Engineer: The site on this bacterial PTS EIIA type-2 domain-containing protein places several arginines beside a stretch of leucines and other nonpolar residues. How does a 70-residue minibinder accommodate charge and grease together?

The target sequence is MRLREFFSEEAINLDLHSSTKDDVLKELVGLLKLDDKAEQTLVKMLKRRETLGSTGIGQNIAIPHCRALAVNRLRVAFGRKPQGLDFNAIDGKPVHYFFLIVAPPLEVSNQYLPVLGKIAQFAKEADVPEKLAKLGSSQEFLKLLEDKNI

The starting binder is MSEAERIEDELDRYINLFLYFLIHGGSNGHDAPVYNDSGSISLDRLLRKIKDLMREYRELLERERREEAQ

This is the structural model for those sequences.
């Protein structure tokens, strides 16, 4: 299954407005359009996950991820903050591009790790930060994923 | 912390190492080293550790479900 196939247009936001690490996690989870209780659970789990080591992997990218009973299937979202924000990334640089992945706790090997791997593969490509910066629409994001054929 | 939280934290640490390995760990066509306090660990051993932690977690959730059914 191609990486593009995991994303939907409504779970893409090219103009995140949050100024803090905690607020951006909440804004990303909001893209999944879950009920308030599921949202609160996911935000709590993501914040706890970050305390174990930042998911800011360098090159202005973070991949916040967690497992929770609050979802019944793998869910993904993409967000861009044009001005960047401090996410305690491993290279000390601000994060502009966020890939959110959440999955049920017992579904690690089927989709969760493979999707993380696909996002890591995409993020390693040297032209990706520049192309993400130039996106004008959610459709352009989906096209970029499709063209990379990951 | 609870037993569930301990397993979840340990899973997160190993999944973070998996992600780090994929992004920073290698050049084309070889296993990248993954480090711990005693030295490098192969990707295969890392994935086996994640699988073992998932089994432990599943057993914990089943135990808790049985206890709730009392």
């Amino acid at each position: 299954m191609r990486l593009r196939e995991f994303f939907s247009e409504e779970a893409i936001n090219l103009d995140l407005h949050s100024s803090t690490k905690d607020d951006v996690l909440k804004e990303l989870v909001g893209l999944l359009k879950l009920d308030d209780k599921a949202e609160q659970t996911l935000v709590k789990m993501l914040k706890r996950r970050e305390t174990l080591g930042s998911t800011g992997i360098g090159q202005n990218i973070a991949i916040p991820h967690c497992r929770a009973l609050a979802v019944n299937r793998l869910r993904v979202a993409f967000g861009r903050k044009p001005q960047g924000l401090d996410f305690n990334a491993i290279d000390g640089k601000p994060v502009h591009y966020f890939f959110l992945i959440v999955a049920p706790p017992l579904e690690v090997s089927n989709q969760y790790l493979p999707v993380l791997g696909k996002i890591a593969q995409f993020a390693k490509e040297a032209d990706v930060p520049e192309k993400l910066a130039k996106l004008g629409s959610s459709q352009e994001f989906l096209k970029l994923l499709e063209d990379k054929n990951i | 912390m609870s037993e569930a939280e301990r397993i979840e934290d340990e899973l997160d640490r190993y999944i973070n190492l998996f992600l780090y390995f994929l992004i920073h760990g290698g050049s084309n066509g070889h296993d990248a080293p993954v480090y711990n306090d005693s030295g490098s660990i192969s990707l295969d051993r890392l994935l086996r550790k994640i699988k073992d932690l998932m089994r432990e977690y599943r057993e914990l959730l089943e135990r808790e479900r049985r206890e709730e059914a009392q």

Analyst: Its first helix runs past the target's Arg48, Arg49 and Arg67 and on to Leu113 and Ala120, while its second helix meets target Pro105, Leu106 and Val108. All structures and binding changes here come from a computational model's assessment of predicted interfaces, not from measurement.

Engineer: The first trial changes Ile15 to Met, in the binder's first helix. What happens?

Analyst: Predicted affinity decreases. Isoleucine touches target His65, Tyr112 and Leu113, whereas methionine loses His65. A flexible, unbranched chain may fill this space less well.

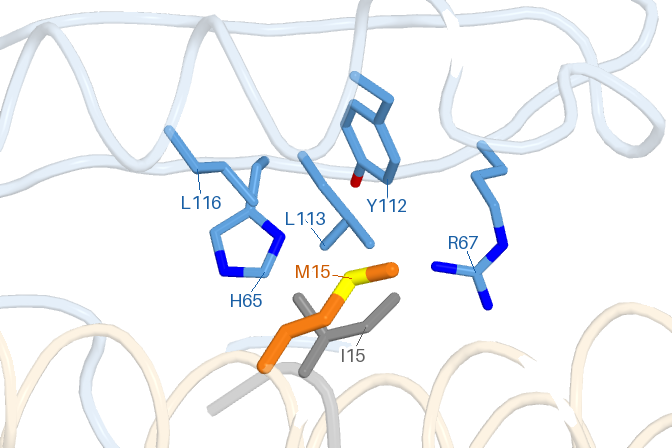
Ile15 to Met near target His65, Tyr112 and Leu113, with the old side chain gray, the new one orange and target residues blue. Dashes in these pictures mark polar contacts in a single prediction; only those that persist from model to model count as bonds in the text.

Engineer: What about Met1 to Gln at the binder's tip, with Glu5 to Asp in the first helix?

Analyst: Predicted binding is essentially unchanged. Met1 only grazes target Arg48, and glutamine has no lasting contact. Aspartate rests against that arginine as glutamate does. Binder Asp12 loses its salt bridge to target Arg49, while new contacts with target Leu52 and Leu106 may compensate.

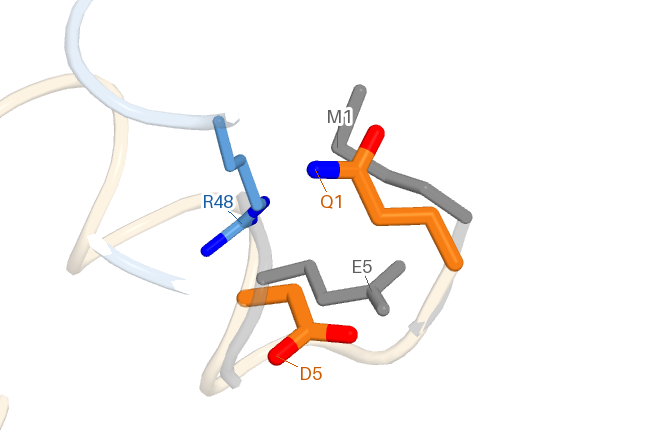
Glu5 to Asp and Met1 to Gln, with target Arg48.

Engineer: And Glu8 to Lys with Asp9 to Gly, both in the first helix?

Analyst: That pair is predicted to impair binding severely. In the incumbent, the best design so far, Glu8 makes a backbone hydrogen bond with target Arg67, and Asp9 forms a salt bridge with target Arg48 and touches Leu52. The variant cannot be placed reliably. Removing two acids and adding a positive charge near arginines is a plausible cause, though glycine could also loosen the helix.

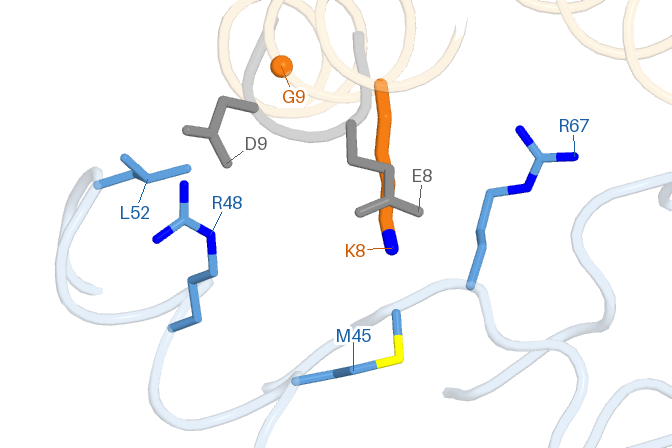
Glu8 to Lys and Asp9 to Gly near target Arg48, Leu52 and Arg67.

Engineer: How does Ile23 to Leu fare, late in the first helix?

Analyst: It is level with the incumbent by the score. Leucine keeps the contacts with target Ile57 and Ala120 and adds Lys124. Either isomer seems to suit this nonpolar spot.

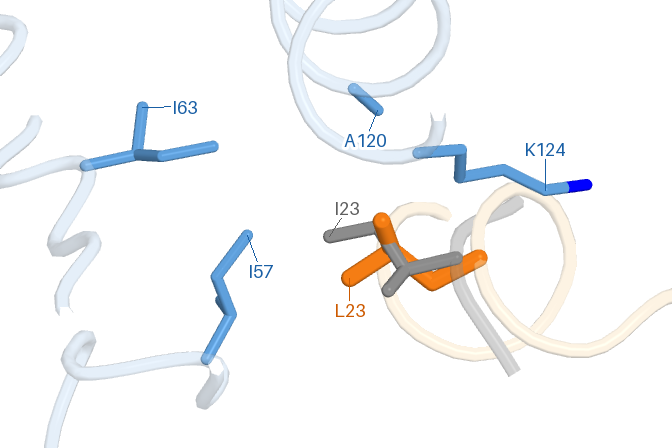
Ile23 to Leu beside target Ile57, Ala120 and Lys124.

Engineer: Phe18 to Asn, in the same helix?

Analyst: The result is a poorer predicted binder. The ring lies against target Leu113, which the small, polar asparagine hardly reaches. Binder Leu22 and Arg58 also lose their contacts with target Ala120 and Leu106, respectively, so the ring may help seat the wider interface.

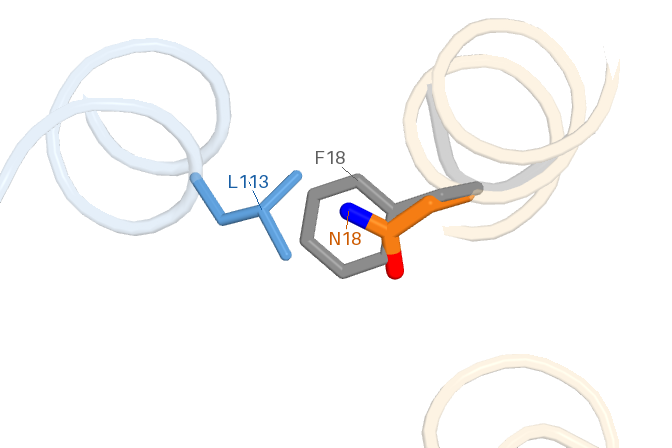
Phe18 to Asn beside target Leu113.

Engineer: Suppose the first helix takes Glu5 to Leu and Ile15 to Leu.

Analyst: The combination is computed to be unfavorable. Leu5 still touches target Arg48 but offers it no charge. Leu15 retains target Tyr112 while losing His65 and Leu113. That echoes the methionine result and suggests isoleucine's shape matters, although either substitution could contribute.

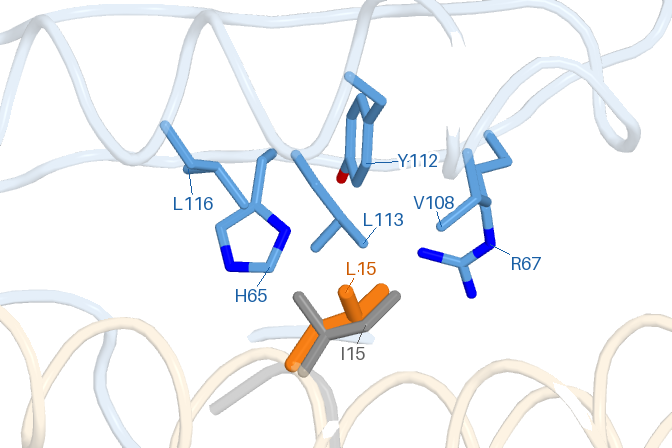
Ile15 to Leu near target His65, Tyr112 and Leu113.

Engineer: What comes of Asn16 to Asp with Leu22 to Ile, also in that helix?

Analyst: Predicted affinity increases, and this becomes the incumbent. Asp16 turns a hydrogen bond with target Arg49 into a salt bridge. Ile22 keeps the contact with target Ala120 and the backbone hydrogen bond with Lys124, and adds Gln121. Binder Phe18 now reaches target Gly117, though some interactions lapse, including binder Asp12's bridge to Arg49. Charge pairing or closer packing could explain the gain, and the trial does not separate them.

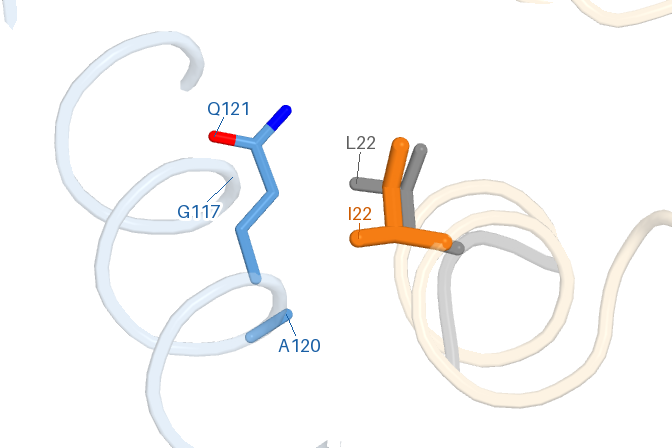
Leu22 to Ile near target Gly117, Ala120 and Gln121.

Engineer: On that background, what does Leu11 to Gln do in the first helix?

Analyst: It is predicted to improve binding and is carried forward. Leucine only brushes target Arg67, whereas glutamine hydrogen-bonds to it. An amide oxygen can accept a hydrogen bond from arginine, which a hydrocarbon cannot, and that probably helps. Binder Glu5 also gains a salt bridge with target Arg48.

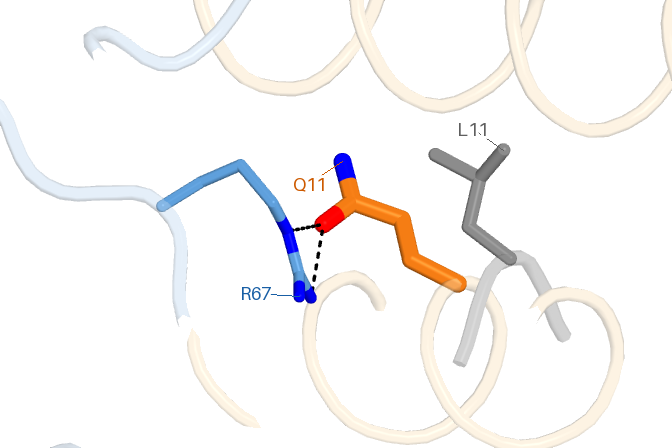
Leu11 to Gln beside target Arg67.

Engineer: And Leu19 to Ser, further along that helix?

Analyst: Predicted affinity decreases sharply. Leu19 sits against target Leu116, and with serine the model finds no dependable binding position. A small hydroxyl side chain presumably leaves that nonpolar surface uncovered.

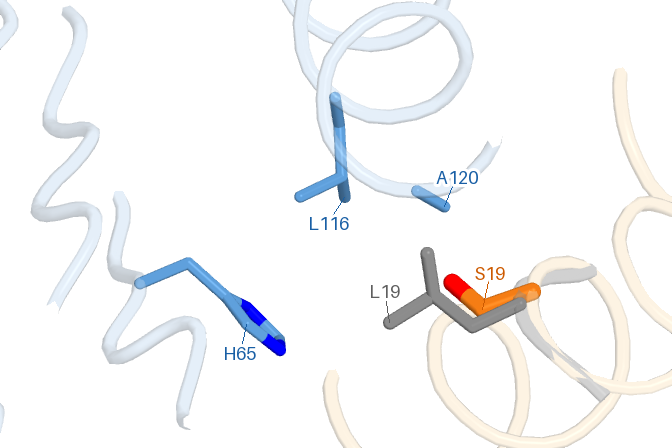
Leu19 to Ser, overlaid on the earlier design's pose, near target His65, Leu116 and Ala120.

Engineer: What about Glu5 to Phe in the first helix and Leu61 to Ala in the second?

Analyst: That variant is far inferior by the score. Phenylalanine stays against target Arg48 but cannot form glutamate's salt bridge, and alanine gives up leucine's contact with target Leu69. Either loss, or both, could be responsible.

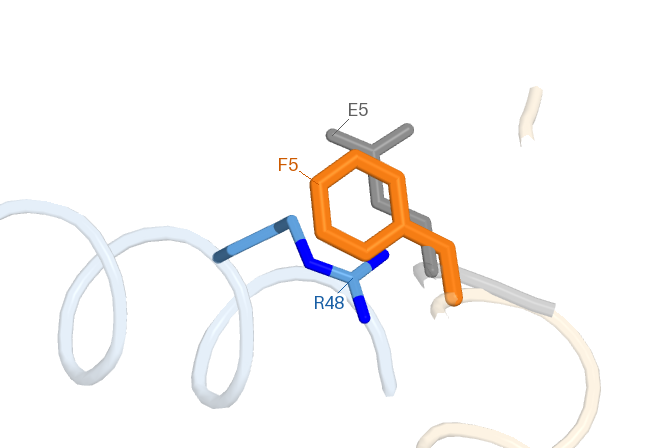
Glu5 to Phe beside target Arg48.

Engineer: Then Glu5 to Asp, paired with Arg58 to Tyr in the second helix?

Analyst: Predicted affinity holds about steady, so the incumbent stays. Aspartate preserves the salt bridge with target Arg48. Arg58 touches target Leu106, and tyrosine extends that to Leu69 and Pro105. The broader contact brings no evident net benefit.

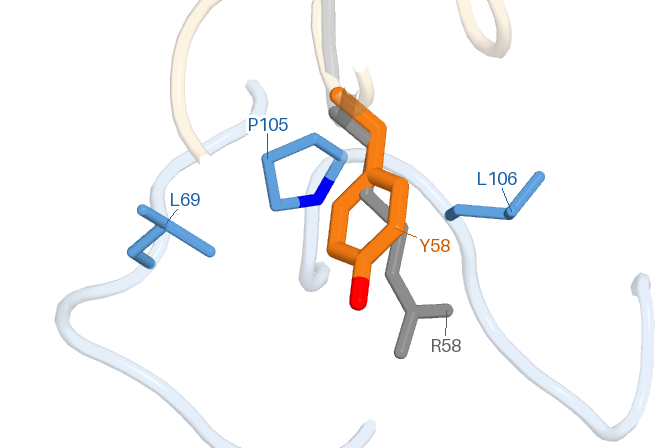
Arg58 to Tyr near target Leu69, Pro105 and Leu106.

Engineer: How does Met54 to Val do, in the second helix?

Analyst: It is computed to be favorable and joins the incumbent. Methionine touches target Leu106 and Tyr112, while valine touches Leu106 and Val108. A compact side chain may nest better here, with less flexibility to lose on binding. The gain comes even though binder Glu8 loses a salt bridge with target Arg48.

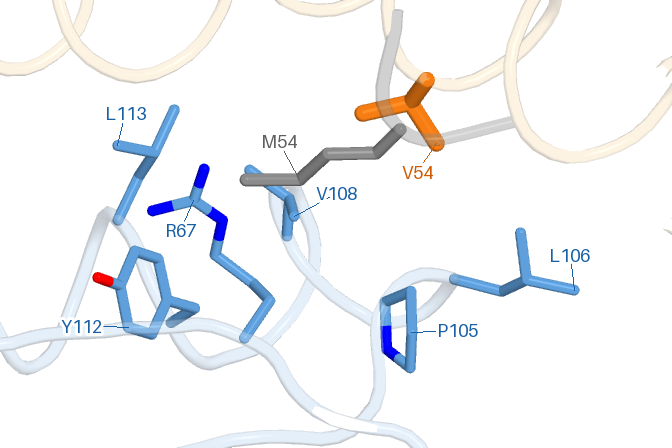
Met54 to Val among target Leu106, Val108 and Tyr112.

Engineer: What of Leu19 to Val in the first helix, with Ser27 to Asn in the loop after it?

Analyst: The pair is neutral by the score and is not kept. Valine maintains the contact with target Leu116, and neither residue at binder position 27 engages the target consistently. Set beside the serine result, this suggests position 19 needs nonpolar character more than an exact length.

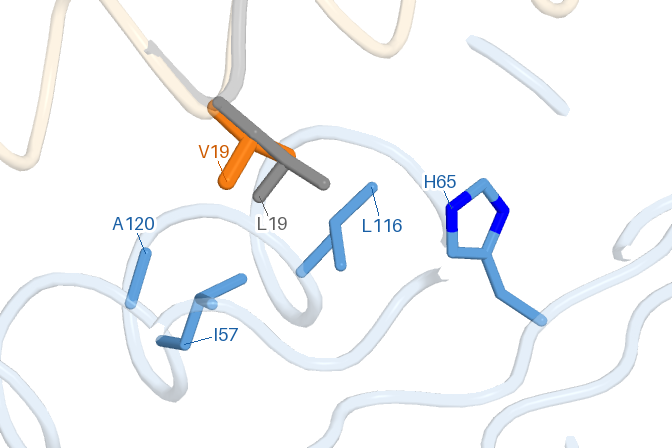
Leu19 to Val near target His65, Leu116 and Ala120.

Engineer: Leu47 to Asn, in the second helix?

Analyst: That gives a much poorer predicted binder. Both residues make only glancing contact with target Leu113, so the contacts do not explain it. The leucine may support the binder's own fold, but that is an inference.

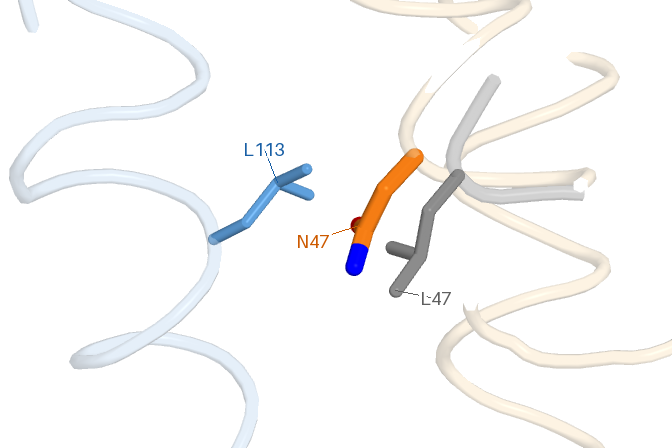
Leu47 to Asn near target Leu113.

Engineer: And Ile23 to Phe in the first helix, with Ser27 to Ile in the loop?

Analyst: Together they are predicted to impair binding. In the incumbent, Ile23 touches only target Ile57, and phenylalanine adds Gln59, Ile61, Ala120, Ala123 and Lys124. Position 27 still has no stable contact. The ring may crowd a space that accepts leucine, or isoleucine may disturb the loop. Either way, touching more residues does not guarantee a better fit.

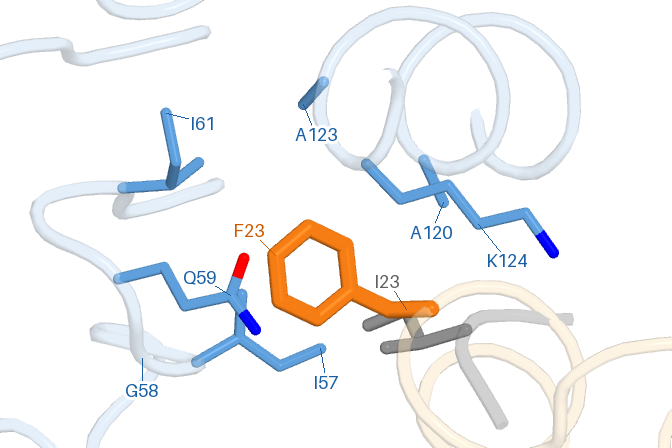
Ile23 to Phe among target Ile57, Gln59, Ile61, Ala120, Ala123 and Lys124.

Engineer: What happens with Asp16 to Gly in the first helix?

Analyst: Predicted binding barely moves, and the incumbent stands. Glycine loses the salt bridge to target Arg49, as does binder Asp12. Meanwhile Asp12 gains contact with target Leu52, and binder Ile15 with target Leu113. Either those contacts compensate or the bridges contribute little, which cautions against crediting Asp16 for the earlier paired gain.

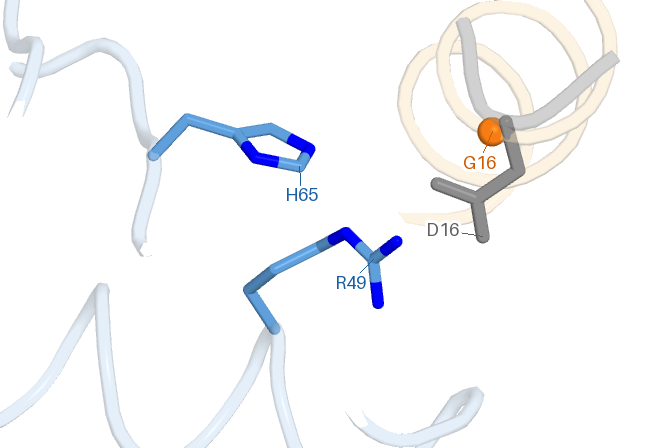
Asp16 to Gly near target Arg49 and His65.

Engineer: And Glu5 to Asp with Phe18 to Met, both in the first helix?

Analyst: The variant is inferior by the score. Position 5 stays against target Arg48. Methionine keeps phenylalanine's contact with target Leu113 but loses Gly117, and binder Val54 and Leu61 slip off target Leu106 and Leu69, respectively. Since Asp5 appears in two neutral pairs, the missing ring is the likelier cause, though it is not isolated here.

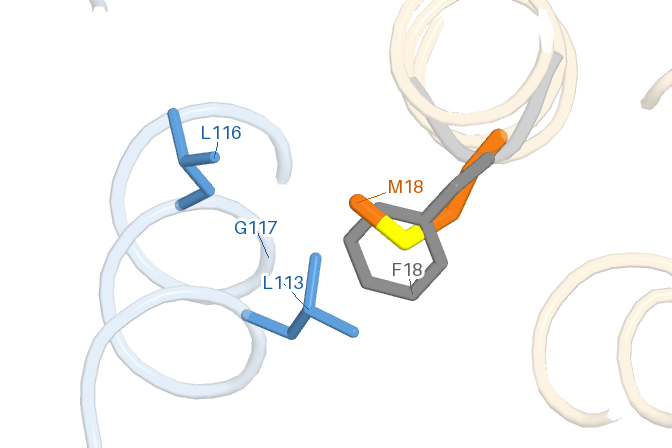
Phe18 to Met near target Leu113, Leu116 and Gly117.

Engineer: Which design comes out best overall?

Analyst: The one carrying Leu11 to Gln, Asn16 to Asp, Leu22 to Ile and Met54 to Val. It is a far better predicted binder than the start, and its interface is modelled with confidence.

Its sequence is MSEAERIEDEQDRYIDLFLYFIIHGGSNGHDAPVYNDSGSISLDRLLRKIKDLVREYRELLERERREEAQ

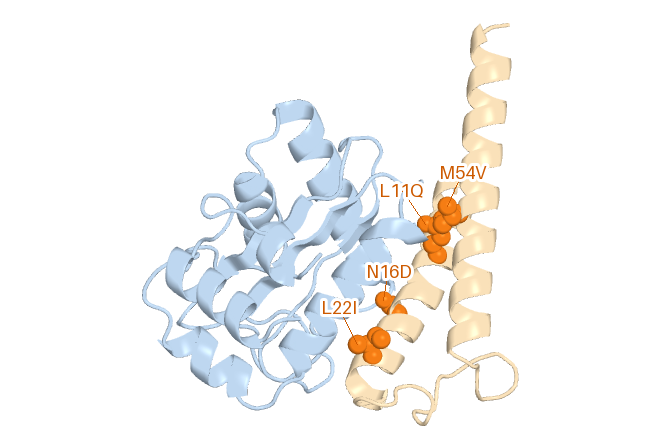
The final complex, with the target pale blue, the binder pale orange and side chains that differ from the start as orange spheres.

Engineer: So what does this target want from a binder?

Analyst: Facing the target's arginines, the predictions favor acids and hydrogen-bond acceptors. Binder Glu5 and Asp9 meet Arg48, Glu8 and Gln11 meet Arg67, and Asp12 bridges Arg49 and Arg67. Asp16 also pairs with Arg49 but appears dispensable.

On the nonpolar side, they favor an aromatic ring at binder position 18 over target Leu113 and Gly117, leucine or valine at 19 against target Leu116, and compact valine at 54 against target Leu106 and Val108. Isoleucine serves at 22 near target Ala120, and isoleucine or leucine at 23 near target Ile57. Binder Ile15 and Leu47 are worth keeping, although neither has a firm target contact in the final model.

The predictions argue against small polar residues at binder positions 18, 19 and 47. From paired substitutions, and so less certainly, they also discourage removing the acids at 5, 8 and 9, trimming Leu61, or adding bulk at 23.